Residue replacements in a nanobody designed against a KTSC domain-containing protein

The target was a KTSC domain-containing protein from a Chlorobiaceae bacterium.

Target sequence: MKIYMNFAVDSGIDAYDYGKDWVRVQFKDGEVYEYTNAGTAENIIEGMKTRALLGKDLQAFIDAHAQSLCSRRVG

Starting nanobody, numbered sequentially along the chain like the target: QVQLQESGGGLVQAGDSLRLSCAASGRTSNILTMGWFRQAPGKEREFVAGIVWSDGSTHYADFVKGRFTISRDNVKNTVYLQMNSLKPEDTAVYYCAAVAAVDDSDKLDGDQYWGQGTQVTVSS

A model of the two together, with the target as the first chain:
């Protein structure tokens, strides 16, 4: 897991990881959720990667697309 | 690949100021963000301040309360942390961090880079 820079400061996200077609997000409660292209559109996966790398707006992006996200708890 | 080198740390008295510098070298044209974290003994590393390179926006942790200012020099690929009104609780190792895009990607992809840290010690 990579440290989420959290430039927004009020984000509930601590860390992230990603691959070609998946993203994992670790929240402050320690839970880790995985999003894959099997259940979430590619453009949403890429939007999560971009925001994770920039360290801002990832939580807002997740919230805005909550109905289109399909997550699996992996930790 | 990006290398980060911090400087400017030291021992100072409460109320003093210090300016930390972080010089980036290597493939610096790919930098997306740069910022500062700190770690005091027995505590987890915590965010201090950051800059998004594309729009120049600055972001600060709440404990900063206007005492610290992050800035950059685009020509030198350097970020600075001006720390004013220092307190003993600011004693920590300060780490520079950067996120940079990976050159071999057809799409946005990146890595995190960390400096070795510079010690700041504030005595009463």
């Amino acid at each position: 897991m990579k440290i989420y820079m959290n430039f927004a400061v009020d984000s509930g996200i601590d860390a992230y990881d990603y691959g070609k077609d998946w993203v994992r997000v670790q929240f402050k409660d320690g839970e880790v959720y995985e999003y894959t292209n099997a259940g979430t559109a590619e453009n949403i996966i890429e939007g999560m990667k971009t925001r994770a790398l920039l360290g801002k707006d990832l939580q807002a992006f997740i919230d805005a697309h909550a109905q289109s996200l399909c997550s699996r708890r992996v930790g | 690949q990006v290398q980060l080198q911090e400087s400017g740390g030291g021992l100072v008295q409460a109320g003093d100021s210090l300016r930390l510098s972080c010089a980036a070298s290597g493939r610096t044209s790919n930098i997306l963000t740069m910022g500062w974290f700190r770690q005091a003994p027995g505590k987890e590393r915590e965010f201090v301040a950051g800059i998004v390179w594309s729009d120049g926006s600055t972001h600060y942790a709440d404990f900063v309360k206007g005492r610290f200012t992050i800035s950059r020099d685009n020509v030198k690929n350097t970020v600075y942390l001006q720390m004013n009104s220092l307190k003993p609780e600011d004693t920590a190792v300060y780490y520079c961090a950067a996120v940079a895009a990976v050159d071999d990607s057809d799409k946005l992809d990146g890595d995190q880079y960390w400096g070795q840290g510079t010690q700041v010690t504030v005595s009463s």

All structures and binding outcomes described here were predicted, and none came from measurement.

The first variant carried Val99Asn + Lys107Glu in the binder's CDR3. Val99 had rested against target Met5 and Leu53. Lys107 had formed a hydrogen bond to the target's Lys20 backbone and a salt bridge to its Glu46, but lay near its like-charged Lys49. The pair was predicted to be favorable for binding and gave the parent sequence, the best design so far. Asn99 hydrogen-bonded to target Tyr16 and the Leu53 backbone, whereas Glu107 held no consistent contact and binder Asp109 lost its bond to target Tyr18. The amide's bonds may have outweighed the losses, although neither replacement was tested alone.

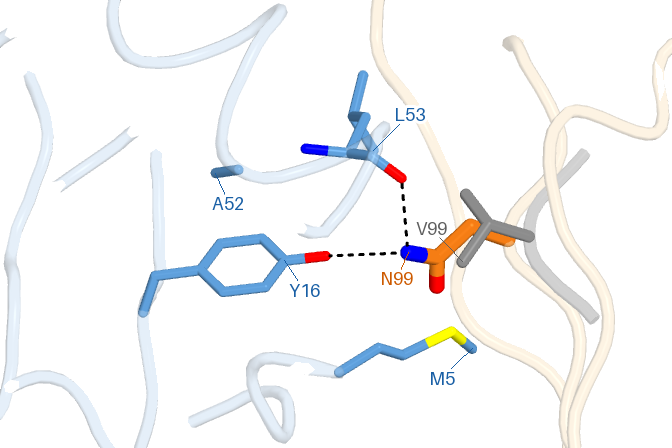
Val99Asn is shown with the old side chain in gray, the new one in orange, and target Met5, Tyr16, Ala52 and Leu53 in blue. Dashes in these pictures mark polar contacts in a single prediction; the text counts only contacts that most of the models share.

Val52Ile + Leu108Pro changed a CDR2 valine that touched target Phe7 and Leu54 and a CDR3 leucine that by then lacked a stable partner. Placed in the parent sequence, the pair shifted predicted binding favorably and was retained. Ile52 kept both contacts, Pro108 grazed target Glu46, and binder His59 reached target Lys56. Fuller hydrophobic packing or a stiffer loop could have contributed.

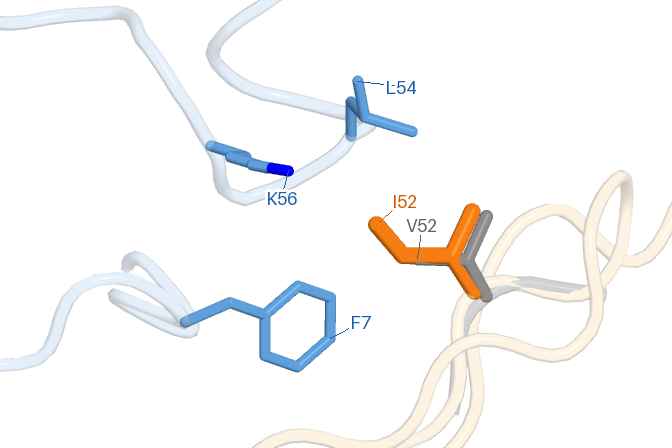
Val52Ile is shown with target Phe7, Leu54 and Lys56.

Ala98Ser, at a CDR3 position in marginal contact with target Met5, was considered next. It improved modelled binding and entered the parent sequence. The serine's contact was equally marginal and did not explain the gain. The effect was possibly indirect, since Ile52 now touched target Lys56, Glu107 formed a salt bridge with target Lys49, and Asp109 regained its bond to target Tyr18.

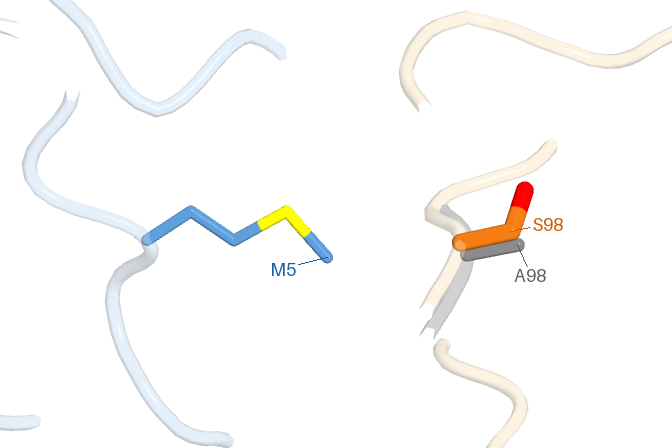
Ala98Ser is shown beside target Met5.

Gly110Glu added a side chain where the CDR3 backbone hydrogen-bonded to target Tyr18. Set against the parent sequence, the variant was inferior in predicted binding and was dropped. Glu110 found no lasting partner, and binder Asp111 engaged target Tyr18 and Lys2 instead. Glu107 lost its bridge to target Lys49, suggesting a costly loop rearrangement.

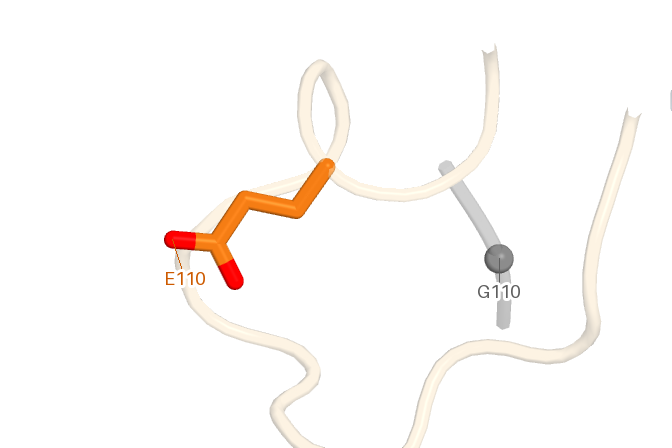
Gly110Glu is shown with the earlier binder superimposed on the new pose.

Asn99Asp replaced the CDR3 amide that lay against target Met5 and Leu53 and bonded to target Tyr16 and the Leu53 backbone. The prediction was strongly unfavorable, and asparagine was kept. Asp99 preserved the packing but neither hydrogen bond. A carboxylate cannot donate a hydrogen bond and is costly to bury, which probably explained why a similar shape was insufficient.

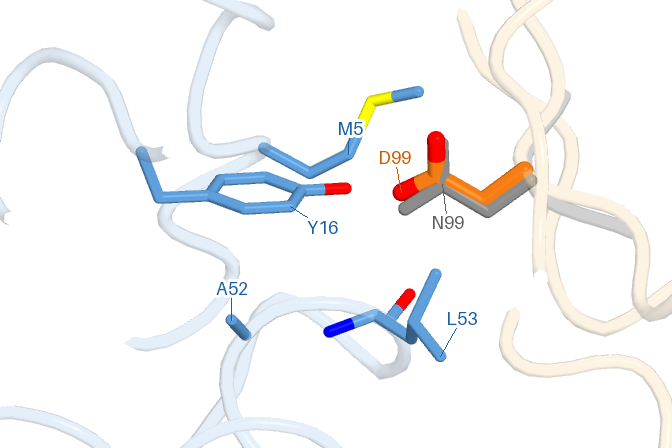
Asn99Asp is shown with target Met5, Tyr16, Ala52 and Leu53.

Gly50Tyr put a ring at a CDR2 position that had only brushed target Phe7. In the parent sequence, it shifted computed binding very unfavorably and was discarded. Tyr50 contacted target Met5, Phe7 and Gly55 and bonded to the target backbone at Leu54 and Gly55. However, binder Thr33 and Ile52 both lost target Phe7, and Ile52 also lost target Leu54. The ring apparently made its contacts by displacing its neighbors.

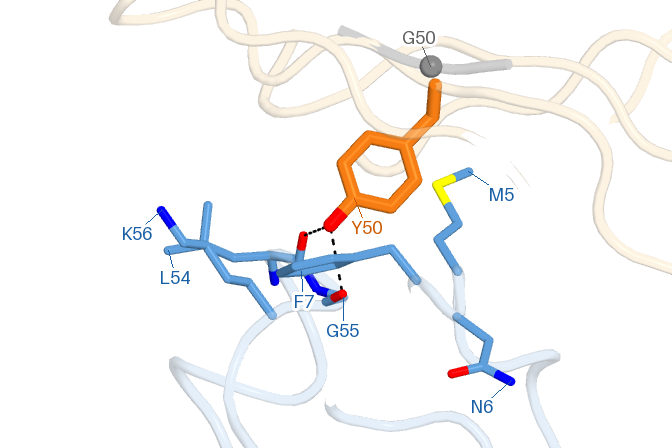
Gly50Tyr is shown with target Met5, Phe7, Leu54 and Gly55.

Next came Asp109Leu, at the CDR3 residue that hydrogen-bonded to target Tyr18. It worsened predicted binding and was not retained. Leu109 settled against target Lys49 and Leu53, while the bond disappeared, as did the bridge from Glu107 to target Lys49. Nonpolar contact seemed a poor exchange for these polar interactions.

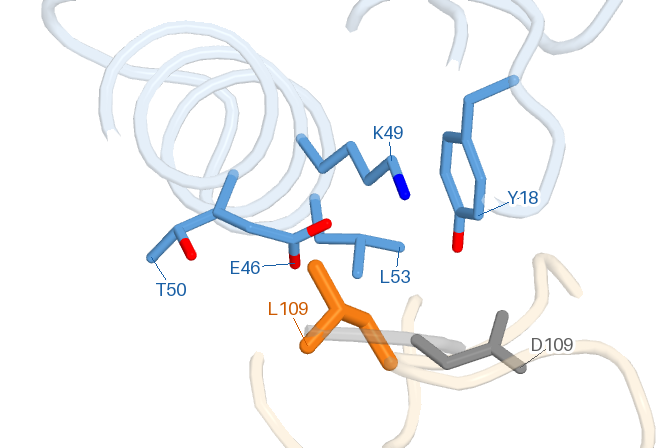
Asp109Leu is shown with target Tyr18, Lys49 and Leu53.

Leu32Arg altered a CDR1 residue in light contact with target Leu53. Compared with the parent sequence, its modelled binding was inferior, so leucine stayed. Arg32 pressed more fully on target Leu53, and CDR3 gained hydrogen bonds to target Lys2 and Tyr18. These gains may have counted for less than the lost links from Asn99 to target Tyr16 and from Ile52 to target Lys56.

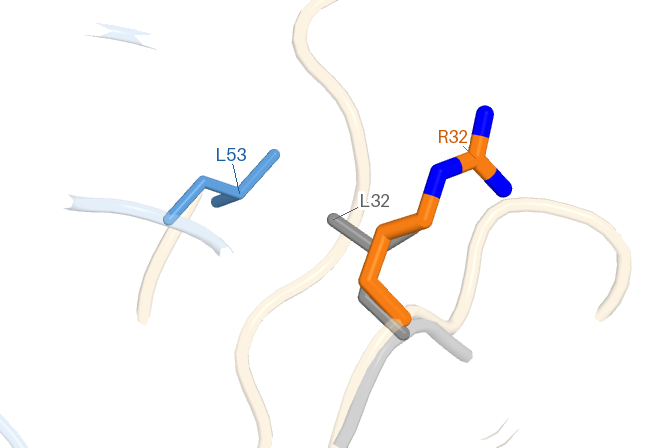
Leu32Arg is shown beside target Leu53.

Asp109Trp exchanged the aspartate bonded to target Tyr18 for a bulky aromatic residue. It was computed to be unfavorable for binding and was set aside. Trp109 made no persistent contact, and its neighbors Glu107 and Pro108 lost their interactions with target Lys49 and Glu46, respectively. The indole apparently offered nothing in return for the hydrogen bond.

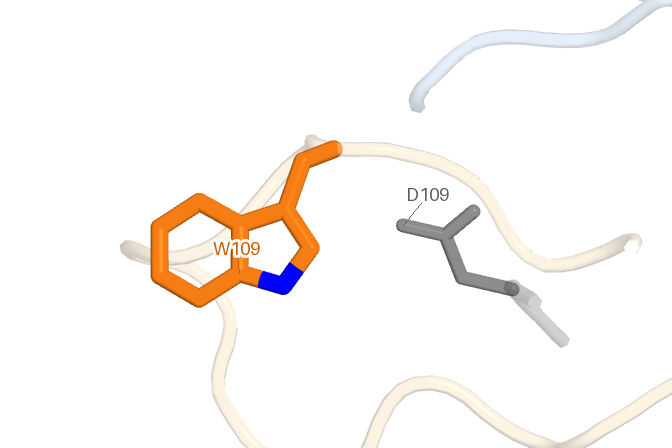
Asp109Trp is shown with the earlier binder superimposed on the new pose.

Gln112Asp shortened a CDR3 side chain that touched target Lys2 and bonded to the backbone of target Ile3. Introduced into the parent sequence, it shifted predicted binding sharply for the worse and was rejected. Asp112 touched both residues without making the bond, and Asn99 lost its bond to target Tyr16. Glutamine's reach and hydrogen-donating amide probably mattered here.

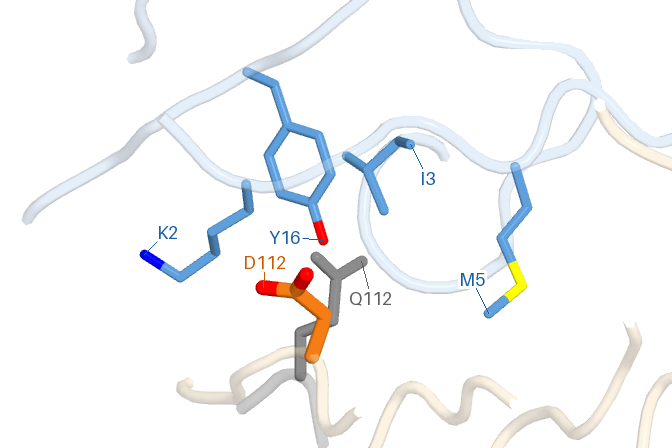
Gln112Asp is shown with target Lys2, Ile3, Met5 and Tyr16.

Thr33Asp + Ser98Asp was then considered. Thr33 in CDR1 had lain against target Phe7 and Leu54, while Ser98 had skimmed target Met5. The pair greatly worsened expected binding and was dropped. No reliable bound arrangement emerged, so new contacts could not be assigned. Negative charge beside a nonpolar surface was a plausible cause, but the two replacements were not separated.

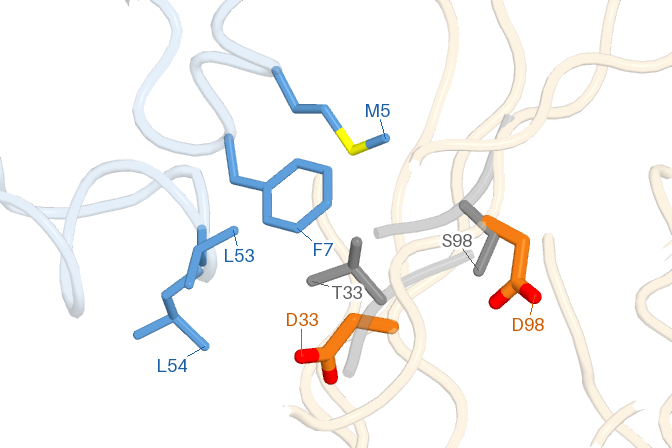
Thr33Asp + Ser98Asp is overlaid on the earlier design's pose, with target Met5, Phe7, Leu53 and Leu54.

Asn99Phe removed the amide bonded to target Tyr16 and the Leu53 backbone. Against the parent sequence, its predicted binding was far inferior, and it was discarded. The nanobody could not be placed on the target with confidence. The ring could not reproduce the amide's bonds and was probably too large for the site.

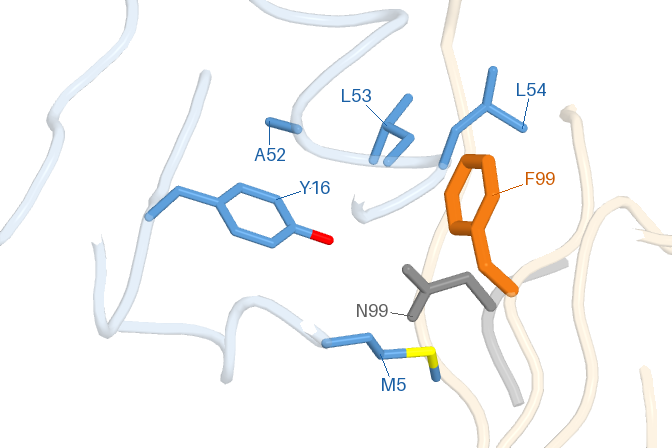
Asn99Phe is shown with target Met5, Tyr16 and Leu53.

Asn99Tyr replaced the same doubly bonded amide with a hydroxyl-bearing ring. The binding prediction was strongly unfavorable, and the parent sequence stood. The geometry of the complex was again uncertain, suggesting that a hydroxyl could not compensate for aromatic bulk.

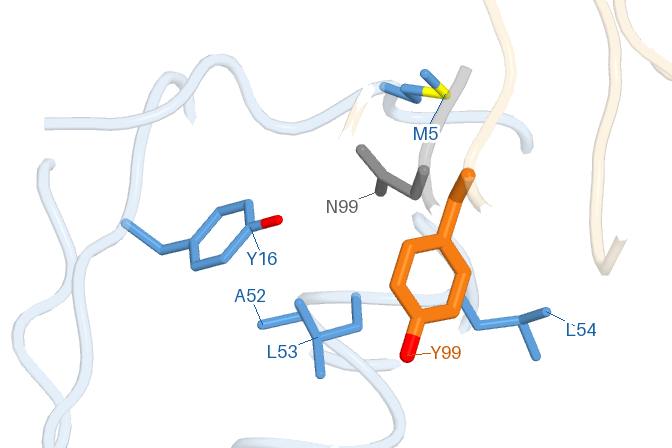
Asn99Tyr is shown with target Met5, Tyr16 and Leu53.

Gly110Val added a branched side chain to the residue whose backbone bonded to target Tyr18. Placed in the parent sequence, it shifted modelled binding unfavorably and was not kept. Val110 preserved the bond and reached target Leu53, but Asn99 lost its packing there and Glu107 lost its bridge to target Lys49. As with glutamate, a side chain here seemed to disturb the surrounding loop.

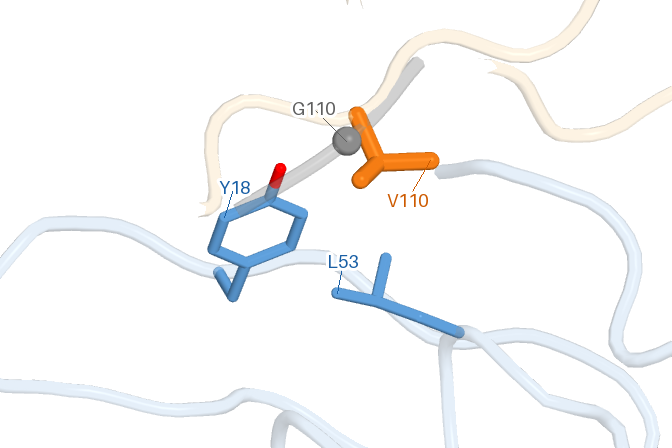
Gly110Val is shown with target Tyr18 and Leu53.

Glu107Gln + Asp109Ser neutralized two CDR3 charges. Glu107 had bridged to target Lys20 and Lys49 while lying near the target's acidic Glu42 and Glu46, and Asp109 had bonded to target Tyr18. The pair worsened computed binding and was dropped. Gln107 simply rested on target Lys20, and Ser109 made only faint contact with target Tyr18 and Leu53. The lost polar interactions likely outweighed any relief of repulsion.

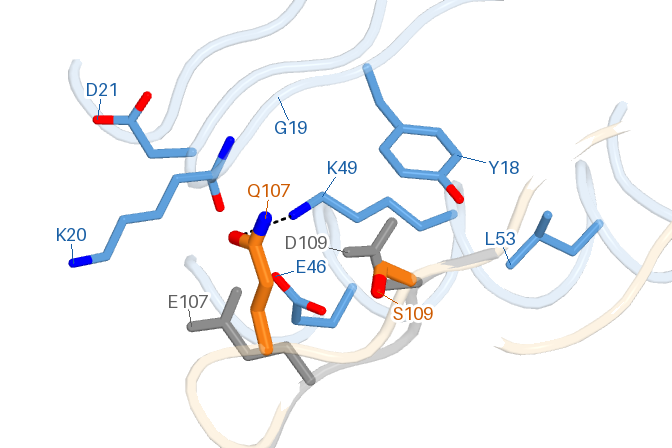
Glu107Gln + Asp109Ser is shown with target Tyr18, Lys20, Glu46, Lys49 and Leu53.

Thr33Asn changed the CDR1 threonine that contacted target Phe7 and Leu54. Set against the parent sequence, the variant was superior in predicted binding and took its place. Asn33 lay against target Met5 and Phe7 and hydrogen-bonded to the target backbone at Leu53 and Leu54, while binder Leu32 closed onto target Leu53. The neutral amide appeared to satisfy backbone groups within an otherwise nonpolar patch.

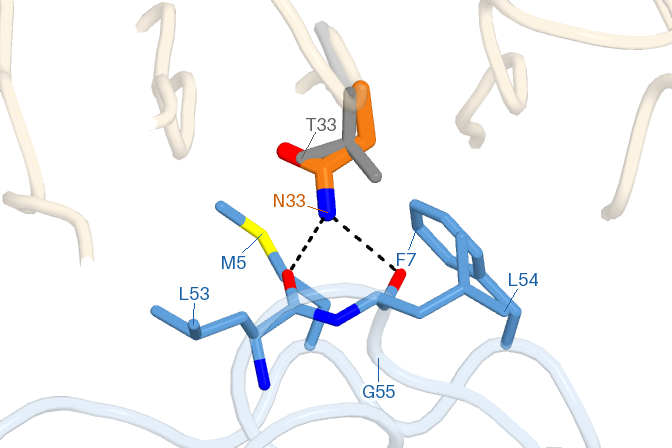
Thr33Asn is shown with target Met5, Phe7, Leu53 and Leu54.

Asn33Ile + Asp109Ile replaced that backbone-bonded amide together with the aspartate bonded to target Tyr18. The combination was predicted to be highly unfavorable and was rejected. Ile33 contacted target Met5, Phe7 and Leu54, whereas Ile109 only grazed target Tyr18, Lys49 and Leu53. Losing hydrogen bonds at both sites was the likely cause, though each site's share was unresolved.

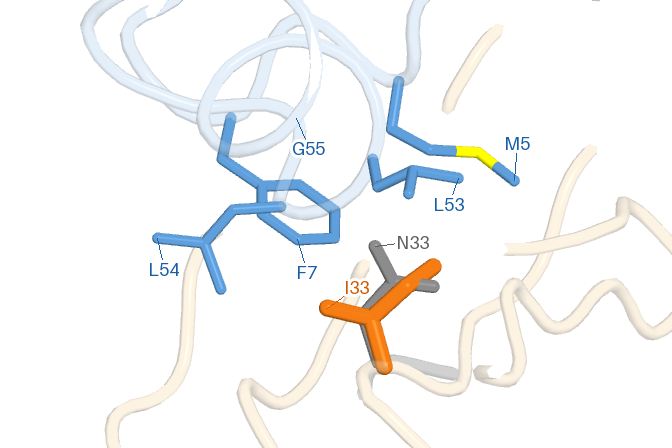
Asn33Ile is shown with target Met5, Phe7, Leu53 and Leu54.

The best design overall carried Thr33Asn + Val52Ile + Ala98Ser + Val99Asn + Lys107Glu + Leu108Pro. Its predicted binding was far better than that of the starting nanobody, and its interface was modelled with moderate confidence.

Final sequence: QVQLQESGGGLVQAGDSLRLSCAASGRTSNILNMGWFRQAPGKEREFVAGIIWSDGSTHYADFVKGRFTISRDNVKNTVYLQMNSLKPEDTAVYYCASNAAVDDSDEPDGDQYWGQGTQVTVSS

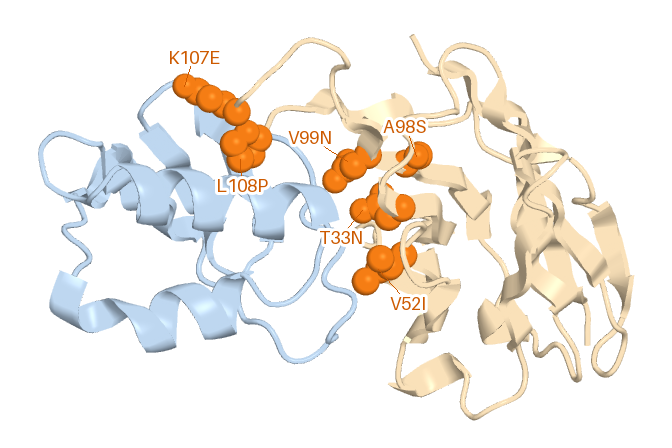
The final complex is shown with the target in pale blue, the binder in pale orange, and side chains differing from the start as orange spheres.

Overall, the predictions favored a binder that covered the target's nonpolar surface and bonded to nearby backbone groups through neutral amides. Binder Phe37, Phe47, Ala97 and Trp114, which were never varied, together covered target Ile3, Met5, Phe7 and Val9, while binder Ile52 and His59 extended the contact to target Lys56. Asparagines at binder positions 33 and 99 suited the target's Leu53 and Leu54 backbone and its Tyr16, and glutamine at 112 suited its Ile3 backbone. Elsewhere in CDR3, the preferred combination was Ser98, Glu107 near target Lys20, Pro108 against the target helix, and Asp109 with Gly110 bonded to target Tyr18. The predictions disfavored aspartate at binder positions 99 or 112, or at 33 and 98 together, as well as aromatic rings at 50 or 99, arginine at 32, hydrophobic residues at 109, and either side chain tried at 110.